# A nanobody against Fusobacterium thioredoxin

A glutamine, set beside a phenylalanine on a surface helix, is the landmark of this site on Fusobacterium thioredoxin. The starting nanobody (VHH) lays its CDR2 loop over that helix and a neighboring one, while CDR1 and CDR3 meet a nearby strand. All structures and binding effects here come from computation, and none is an experimental result.

Target sequence: MSSLINLNEITFKEEVINNKGIVIVDFWAEWCGPCKVLAPILEEISEEGKVKIYKVNVDENPSLAGQFGIKSIPTMVVFENGIRVDQVVGLRPKEEIKEKLAAY

Starting nanobody: QVQLQESGGGLVQPGGSLRLSCAASGTDFGFNQFGWYRQAPGKERELVASILTELLTTYAESVEGRFTISRDNVKNTLYLQMNSLKPEDTAMYYCRDENTGSWGQGTQVTVSS

Computed backbone of the complex, before any changes:
């Protein structure tokens, strides 16, 4: 069970668009095996305290997923000061994610 | 190189409507966030509306309910529909690519009876 918070359309605007830092949003679903592998990796990164990480369940939020062009999951969308700066499709190792985050 | 070209400004009576367009090139239009800003004489440039997706839009309080921002990702064009125009909406209107910080050259909107 992930400790990361799931967002909907309303909380997405407040927690992501209005955020003044670096935010990762993980688009996922219960049926997605690779999503379950990614979740603990993101929890470890979140615990390091340098970025905020949220989740969006695509089955519960199909309109929001569609707006970001989510065609496969997991997909991580990265925001800096409320502006989308990256969109990363697929499962990635922790060190690759951290390397990308250092570039922002 | 990012190029943004506004059009659709003009002179209109109070209560009238205008639709501004911003043609974009040299940018990742479908990915990037865009905004409309305005600058009245003697004032600082202010955000009017911004759009990331059709569901993720923001409006200045002064224009909410009257203005609508939208985008056409096929034509790479940003729009601002302005209804119920007031004299205080008179300004030079600029589009901005929020990811690159690039500005258009502006289009004048004048609301006067």
């Amino acid at each position: 069970m992930s400790s990361l918070i799931n967002l909907n359309e309303i909380t997405f605007k407040e927690e992501v668009i209005n955020n003044k830092g670096i935010v990762i949003v993980d688009f996922w679903a219960e049926w997605c095996g690779p999503c379950k592998v990614l979740a603990p990796i993101l929890e470890e990164i979140s615990e390091e305290g340098k970025v905020k990480i949220y989740k969006v369940n695509v089955d519960e939020n199909p309109s929001l997923a569609g707006q970001f062009g989510i065609k496969s999951i997991p997909t991580m969308v990265v925001f800096e000061n409320g502006i989308r700066v990256d969109q990363v499709v697929g499962l990635r190792p922790k060190e690759e994610i951290k390397e990308k985050l250092a570039a922002y | 190189q990012v190029q943004l070209q506004e059009s659709g400004g003009g002179l209109v009576q109070p209560g009238g409507s205008l639709r501004l367009s911003c043609a974009a090139s040299g940018t990742d239009f479908g990915f990037n966030q865009f905004g409309w800003y305005r600058q009245a004489p003697g004032k600082e440039r202010e955000l009017v509306a911004s759009i990331l997706t059709e569901l993720l839009t923001t409006y200045a309080e002064s224009v909410e309910g009257r203005f609508t921002i939208s985008r056409d990702n096929v034509k790479n064009t940003l729009y601002l529909q302005m209804n119920s125009l007031k004299p205080e909406d008179t300004a030079m209107y600029y589009c901005r690519d929020e990811n690159t910080g690039s500005w258009g050259q502006g289009t004048q909107v004048t609301v006067s009876s």

Numbering runs sequentially along each chain and follows no antibody scheme. Every mutation is in the nanobody. Each mutant is made from and compared with the working design, the best so far, and replaces it only when predicted to be beneficial.

## 1. p.Thr53Val

Thr53 in CDR2 rests against the target's Gln67 and Phe68. Changing it to valine is predicted to be beneficial, and this mutant becomes the working design.

Val53 has the same partners, while nanobody Leu55 gains contact with the target's Glu9 and Leu64 and a backbone hydrogen bond to Gln67. Valine has threonine's shape with a methyl in place of the hydroxyl, which probably suits the aromatic ring of Phe68 and helps the loop settle.

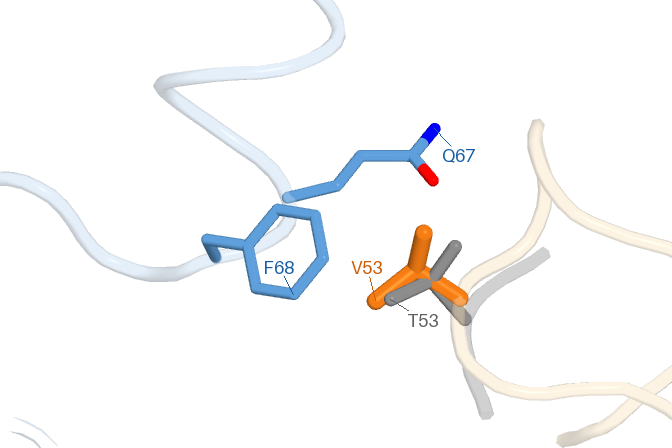
The p.Thr53Val mutation beside Gln67 and Phe68, with the old side chain in gray, the new one in orange and target residues in blue. These views use one predicted model apiece and draw its polar contacts as dashes; the text goes by what most predictions agree on, which may be fewer bonds.

## 2. p.Leu55Ile

Leu55 in CDR2 lies against the target's Glu9, Ser63, Leu64 and Gln67, and its backbone hydrogen-bonds to Gln67. The switch to isoleucine is predicted to be neutral, so leucine stays.

Ile55 touches the same residues but lacks the hydrogen bond. In this setting, the two isomers seem to cover the patch about equally well.

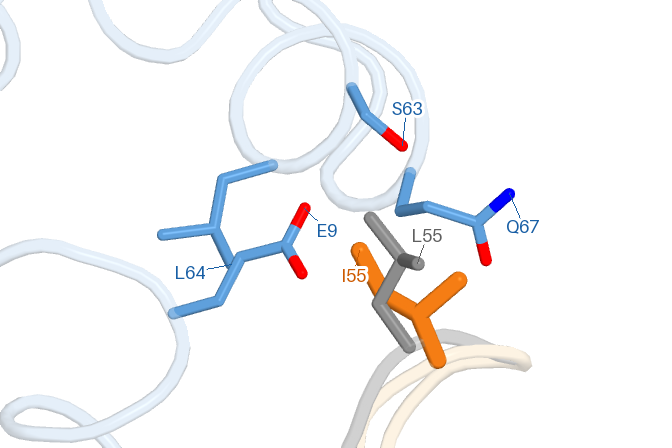
The p.Leu55Ile mutation with target Glu9, Ser63, Leu64 and Gln67.

## 3. p.Phe31Tyr

Phe31 in CDR1 lies along the target's strand at Arg84, Val85 and Asp86, with a backbone hydrogen bond to Arg84. Tyrosine here is predicted to be deleterious.

Tyr31 keeps its hold on Arg84 but leaves Val85 and Asp86, and nanobody Leu55 loses target Leu64. The added hydroxyl may stop the ring from lying closely along the strand.

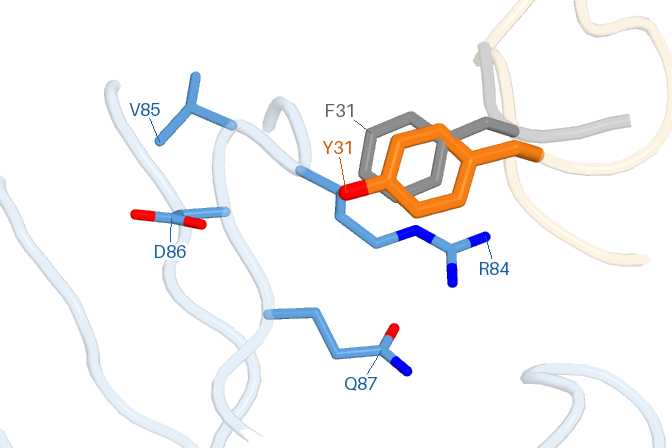
The p.Phe31Tyr mutation with target Arg84, Val85, Asp86 and Gln87.

## 4. p.Leu56Pro

Leu56 in CDR2 nestles among the target's Phe12, Leu64 and Phe68. Replacing it with proline is predicted to be strongly deleterious.

The mutant cannot be placed reliably on the target. Proline is shorter and restricts the backbone, so it probably both underfills this hydrophobic patch and distorts the loop.

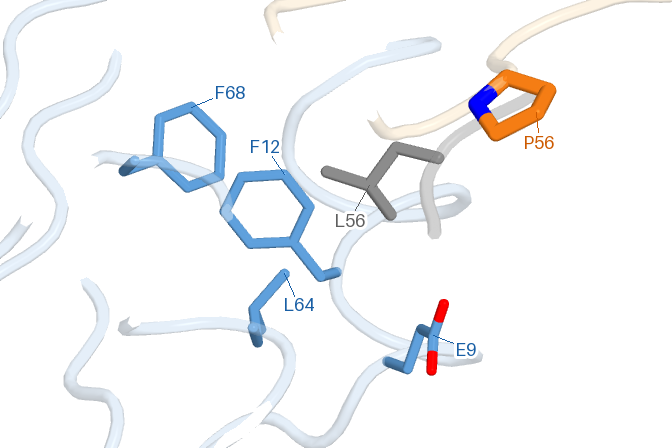
The p.Leu56Pro mutation with target Glu9, Phe12, Leu64 and Phe68.

## 5. p.Glu98Leu

Glu98 in CDR3 only grazes the target's Ile83. Leucine is predicted to be beneficial and is carried forward.

Leu98 makes real contact with Ile83. A hydrophobic side chain is likely a better neighbor for isoleucine than a carboxylate, which is costly to shield from water.

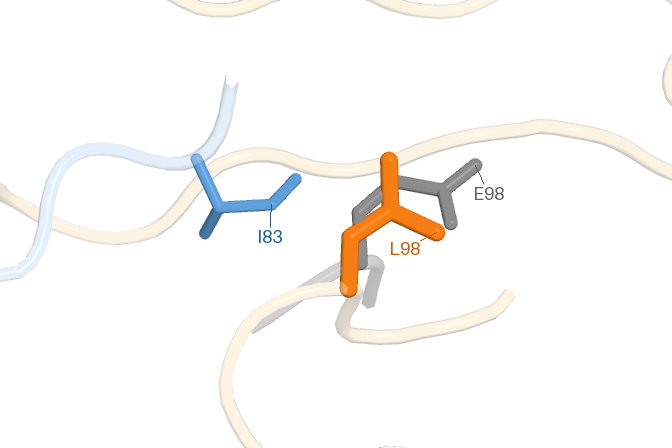
The p.Glu98Leu mutation beside target Ile83.

## 6. p.Glu54Asp

Glu54 in CDR2 hydrogen-bonds through its backbone to the target's Gln67. Shortening it to aspartate is predicted to be neutral, and the working design keeps glutamate.

Asp54 makes the same bond. Since the contact belongs to the main chain, the length of the acidic side chain appears to matter little.

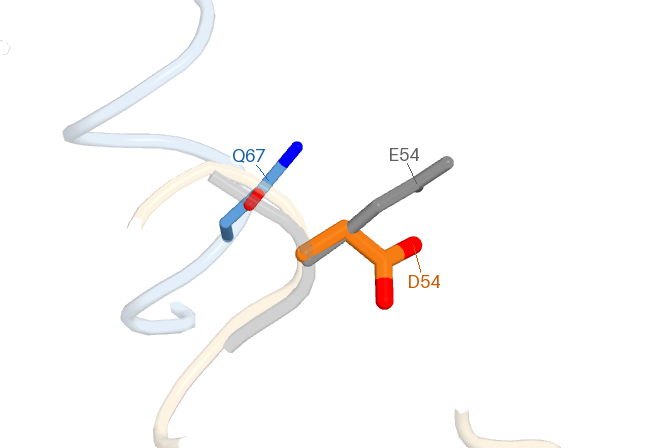
The p.Glu54Asp mutation beside target Gln67.

## 7. p.Gly30Tyr/p.Leu55Thr

Gly30 in CDR1 just brushes the target's Arg84, while Leu55 spans Glu9, Ser63, Leu64 and Gln67. Together, these mutations are predicted to be neutral, and neither is kept.

Tyr30 is still at the fringe of Arg84. Thr55 gives up Ser63 and Leu64 but adds a side-chain hydrogen bond to Gln67. Elsewhere, nanobody Gln33 bonds to the backbone of target Gly82, and Val53 picks up contact with Phe68. New bonds may offset lost packing, although the two mutations cannot be judged separately.

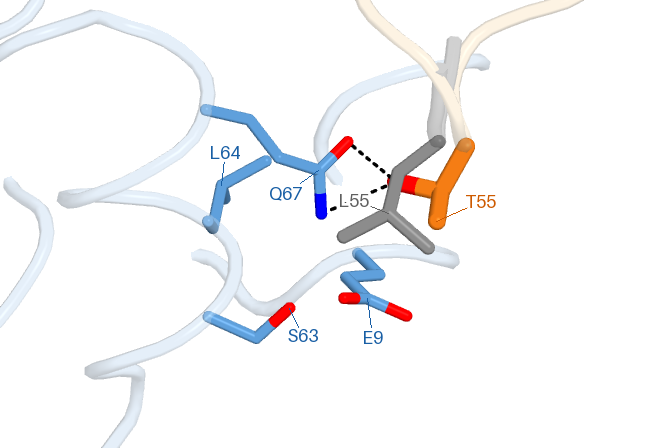
The p.Leu55Thr mutation with target Glu9, Ser63, Leu64 and Gln67.

## 8. p.Leu52Ala/p.Leu55Ile

Leu52 in CDR2 presses on the target's Phe68, Phe79 and Arg84, and Leu55 sits on the patch from Glu9 to Gln67. The double mutant is predicted to be beneficial and becomes the working design.

Ala52 gives up the leucine's contacts and merely skims target Ile17. Ile55 retains its predecessor's partners and the backbone bond to Gln67. Nanobody Gln33 now hydrogen-bonds to the backbones of target Gly82 and Arg84, and Val53 gains contact with Phe68. Less bulk at position 52 may let the surfaces close in. Isoleucine alone was neutral in mutant 2, but this comparison cannot credit alanine alone.

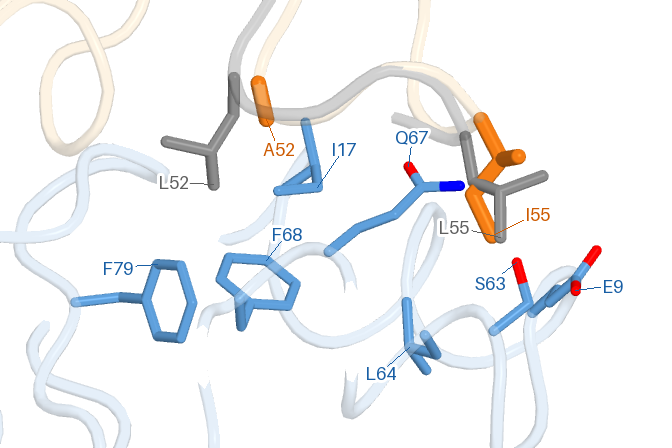
The p.Leu52Ala/p.Leu55Ile mutations with target Glu9, Ile17, Ser63, Leu64, Gln67, Phe68 and Phe79.

## 9. p.Ile55Leu

Ile55 contacts the target's Glu9, Ser63, Leu64 and Gln67. Restoring leucine, now alongside Ala52, is predicted to be strongly deleterious.

The nanobody shifts to a different pose, in which Leu55 has no consistent partner. The isomers were interchangeable while Leu52 was present, so positions 52 and 55 appear coupled. Without the support of Leu52, the loop may need the stiffer, β-branched isoleucine.

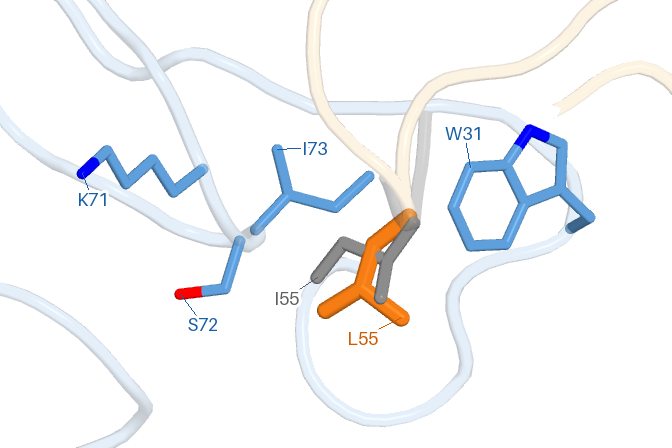
The p.Ile55Leu mutation, with the old nanobody laid onto the new pose, near target Trp31, Lys71, Ser72 and Ile73.

## 10. p.Val53Thr

Val53 sits against the target's Gln67 and Phe68. A return to threonine is predicted to be strongly deleterious.

Thr53 keeps both partners and even hydrogen-bonds to Gln67. However, Ile55 loses target Ser63 and Leu64 and its own backbone bond to Gln67. As in mutant 1, a nonpolar residue at 53 seems to help seat residue 55, and a local hydrogen bond is a poor exchange.

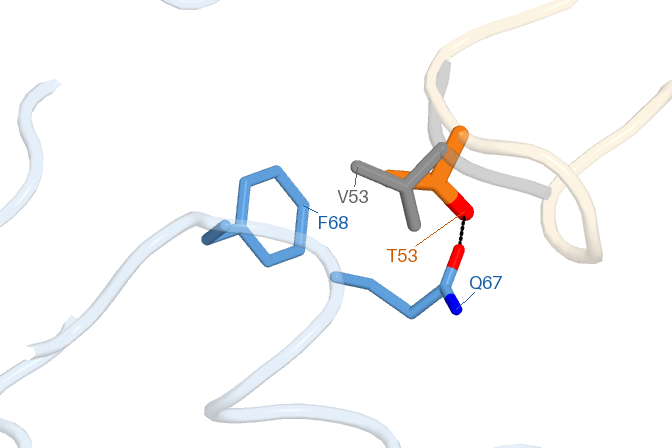
The p.Val53Thr mutation beside target Gln67 and Phe68.

## 11. p.Thr57Ile

Thr57 in CDR2 makes a backbone hydrogen bond to the target's Lys13. For isoleucine, the effect is predicted to be deleterious.

The bond survives, and nanobody Glu54 and Leu56 add packing against Gln67 and Lys13, respectively. These contacts do not explain the result. Possibly the side chain faces water, where a small polar group is more comfortable.

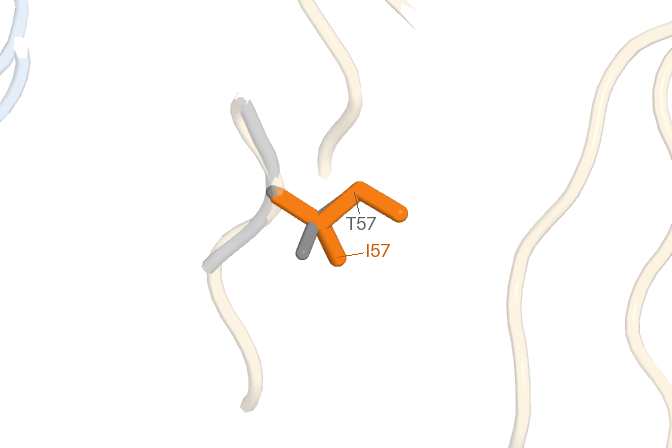
The p.Thr57Ile mutation, with no target residue close enough to be drawn.

## 12. p.Phe31Ile/p.Leu98Gln

Phe31 covers the target's Arg84, Val85 and Asp86, and Leu98 leans on Ile83. This pair of mutations is predicted to be strongly deleterious.

Ile31 touches only Arg84 and loses the backbone hydrogen bond. Gln98 still reaches Ile83, but with a polar side chain. Both changes plausibly loosen the hold on the strand, and their shares are unknown.

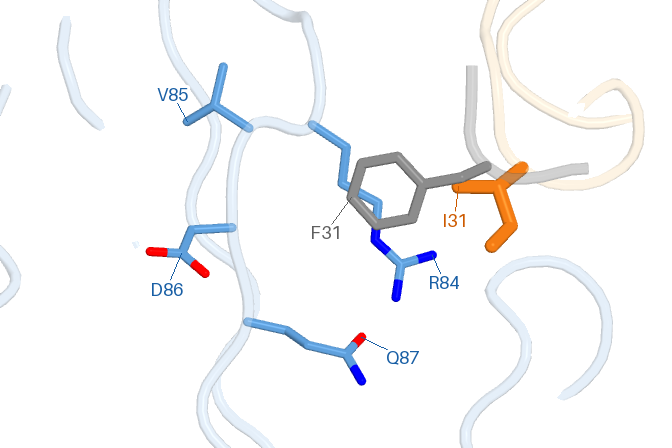
The p.Phe31Ile mutation with target Arg84, Val85, Asp86 and Gln87.

## 13. p.Thr57Trp

Thr57 meets the target only through its backbone bond to Lys13. Tryptophan at this position is predicted to be deleterious.

Trp57 preserves the bond, but its large ring finds no partner. As with isoleucine, the contacts show no clear cause, though exposed hydrophobic bulk would fit both results.

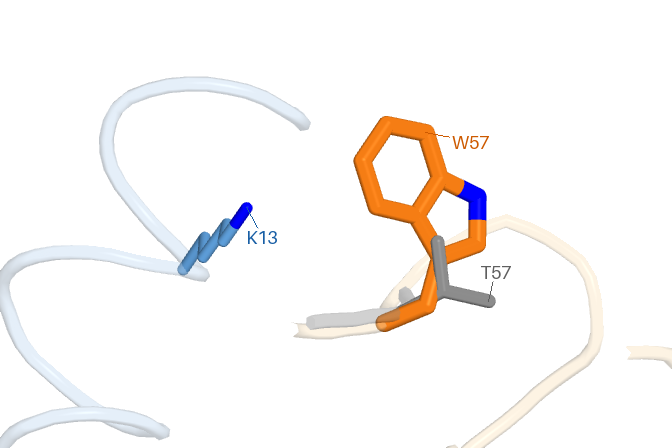
The p.Thr57Trp mutation beside target Lys13.

## 14. p.Ile55His

Ile55 bridges the target's Glu9 on one helix and Ser63, Leu64 and Gln67 on another. Histidine is predicted to be strongly deleterious.

His55 holds on to Gln67 alone. Nanobody Leu56 gains contact with Lys13, while Asn99 loses its packing on Ile83. A flat, polar ring probably fits poorly in the space that isoleucine fills.

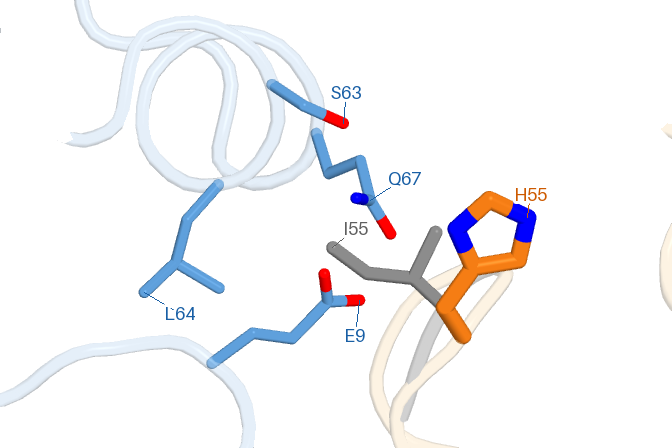
The p.Ile55His mutation with target Glu9, Ser63, Leu64 and Gln67.

## 15. p.Glu54Leu/p.Asn99Leu

Glu54 bonds through its backbone to the target's Gln67. Asn99 in CDR3 touches Ile83 and hydrogen-bonds to the backbone of Arg84. Making both leucine is predicted to be strongly deleterious.

Leu54 keeps its bond, whereas Leu99 touches Ile83 and Val85 but cannot bond to Arg84. Nanobody Phe31 gains Gln87 and Leu56 gains Lys13, while Ile55 loses Ser63. Losing the asparagine's hydrogen bond is a plausible cause, but removing the charge at 54 may also contribute.

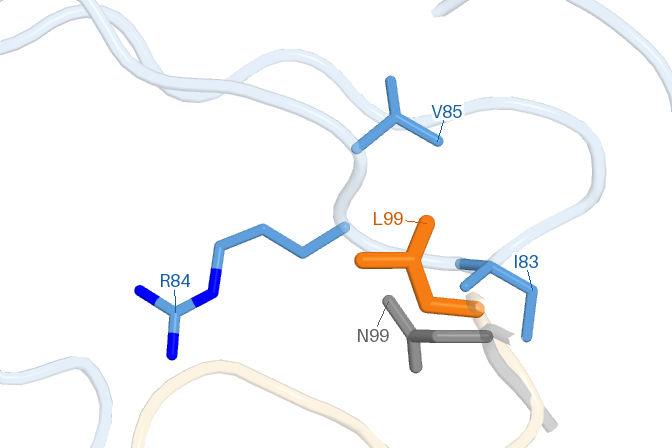
The p.Asn99Leu mutation with target Ile83, Arg84 and Val85.

## 16. p.Val53His

Val53 is tucked against the target's Gln67 and Phe68. A histidine there is predicted to be strongly deleterious.

No trustworthy pose emerges. Histidine is both larger and more polar than valine, and likely fits badly where even threonine's hydroxyl is disfavored.

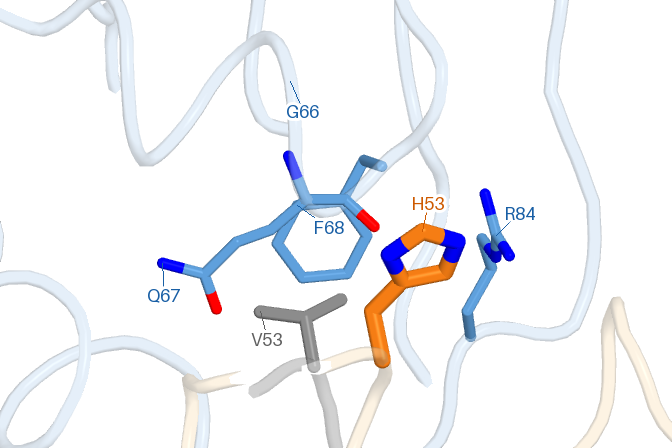
The p.Val53His mutation with target Gly66, Gln67, Phe68 and Arg84.

## 17. p.Ile55Gln

Ile55 lies on the target's Glu9, Ser63, Leu64 and Gln67, with its backbone bonded to Gln67. The change to glutamine is predicted to be strongly deleterious.

The binding mode becomes uncertain. Glutamine is flexible, polar and unbranched at the β-carbon, so it may neither brace the loop nor cover Leu64.

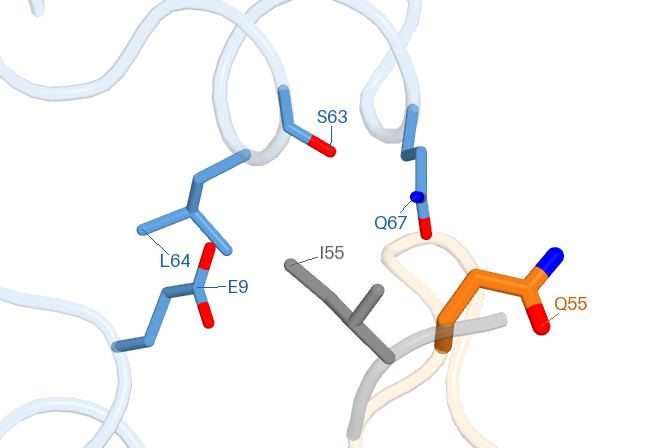
The p.Ile55Gln mutant laid onto the earlier design's pose, with target Glu9, Ser63, Leu64 and Gln67.

## The final design

The best design is mutant 8, which differs from the start by p.Leu52Ala/p.Thr53Val/p.Leu55Ile/p.Glu98Leu. It is predicted to bind far better than the starting nanobody, and its interface is modelled with confidence.

Final nanobody: QVQLQESGGGLVQPGGSLRLSCAASGTDFGFNQFGWYRQAPGKERELVASIAVEILTTYAESVEGRFTISRDNVKNTLYLQMNSLKPEDTAMYYCRDLNTGSWGQGTQVTVSS

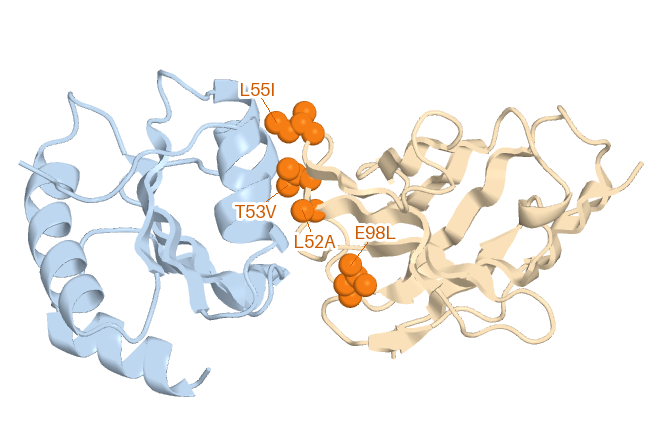
The final complex, with the target in pale blue, the nanobody in pale orange and side chains that differ from the start as orange spheres.

## What the target wants

On the helices, the predictions favor compact hydrophobic side chains in CDR2. Val53 suits the target's Gln67 and Phe68, Ile55 covers Glu9, Ser63, Leu64 and Gln67, and Leu56 fills the patch of Phe12, Ile17, Leu64 and Phe68. Alanine at 52 is favored in combination with Ile55. Nanobody positions 54 and 57 contribute backbone hydrogen bonds to Gln67 and Lys13, with either acidic residue tolerated at 54 and threonine preferred at 57.

On the strand, the predictions favor Phe31 along the target's Arg84 to Asp86 and a hydrophobic Leu98 against Ile83. Nanobody Gln33 and Asn99 supply amides that bond to the target's backbone and look worth keeping, although neither is tested alone.

The choices to avoid are threonine or histidine at 53, histidine or glutamine at 55, leucine at 55 alongside Ala52, proline at 56, larger hydrophobic residues at 57 and tyrosine at 31. The pairs p.Phe31Ile/p.Leu98Gln and p.Glu54Leu/p.Asn99Leu are also disfavored.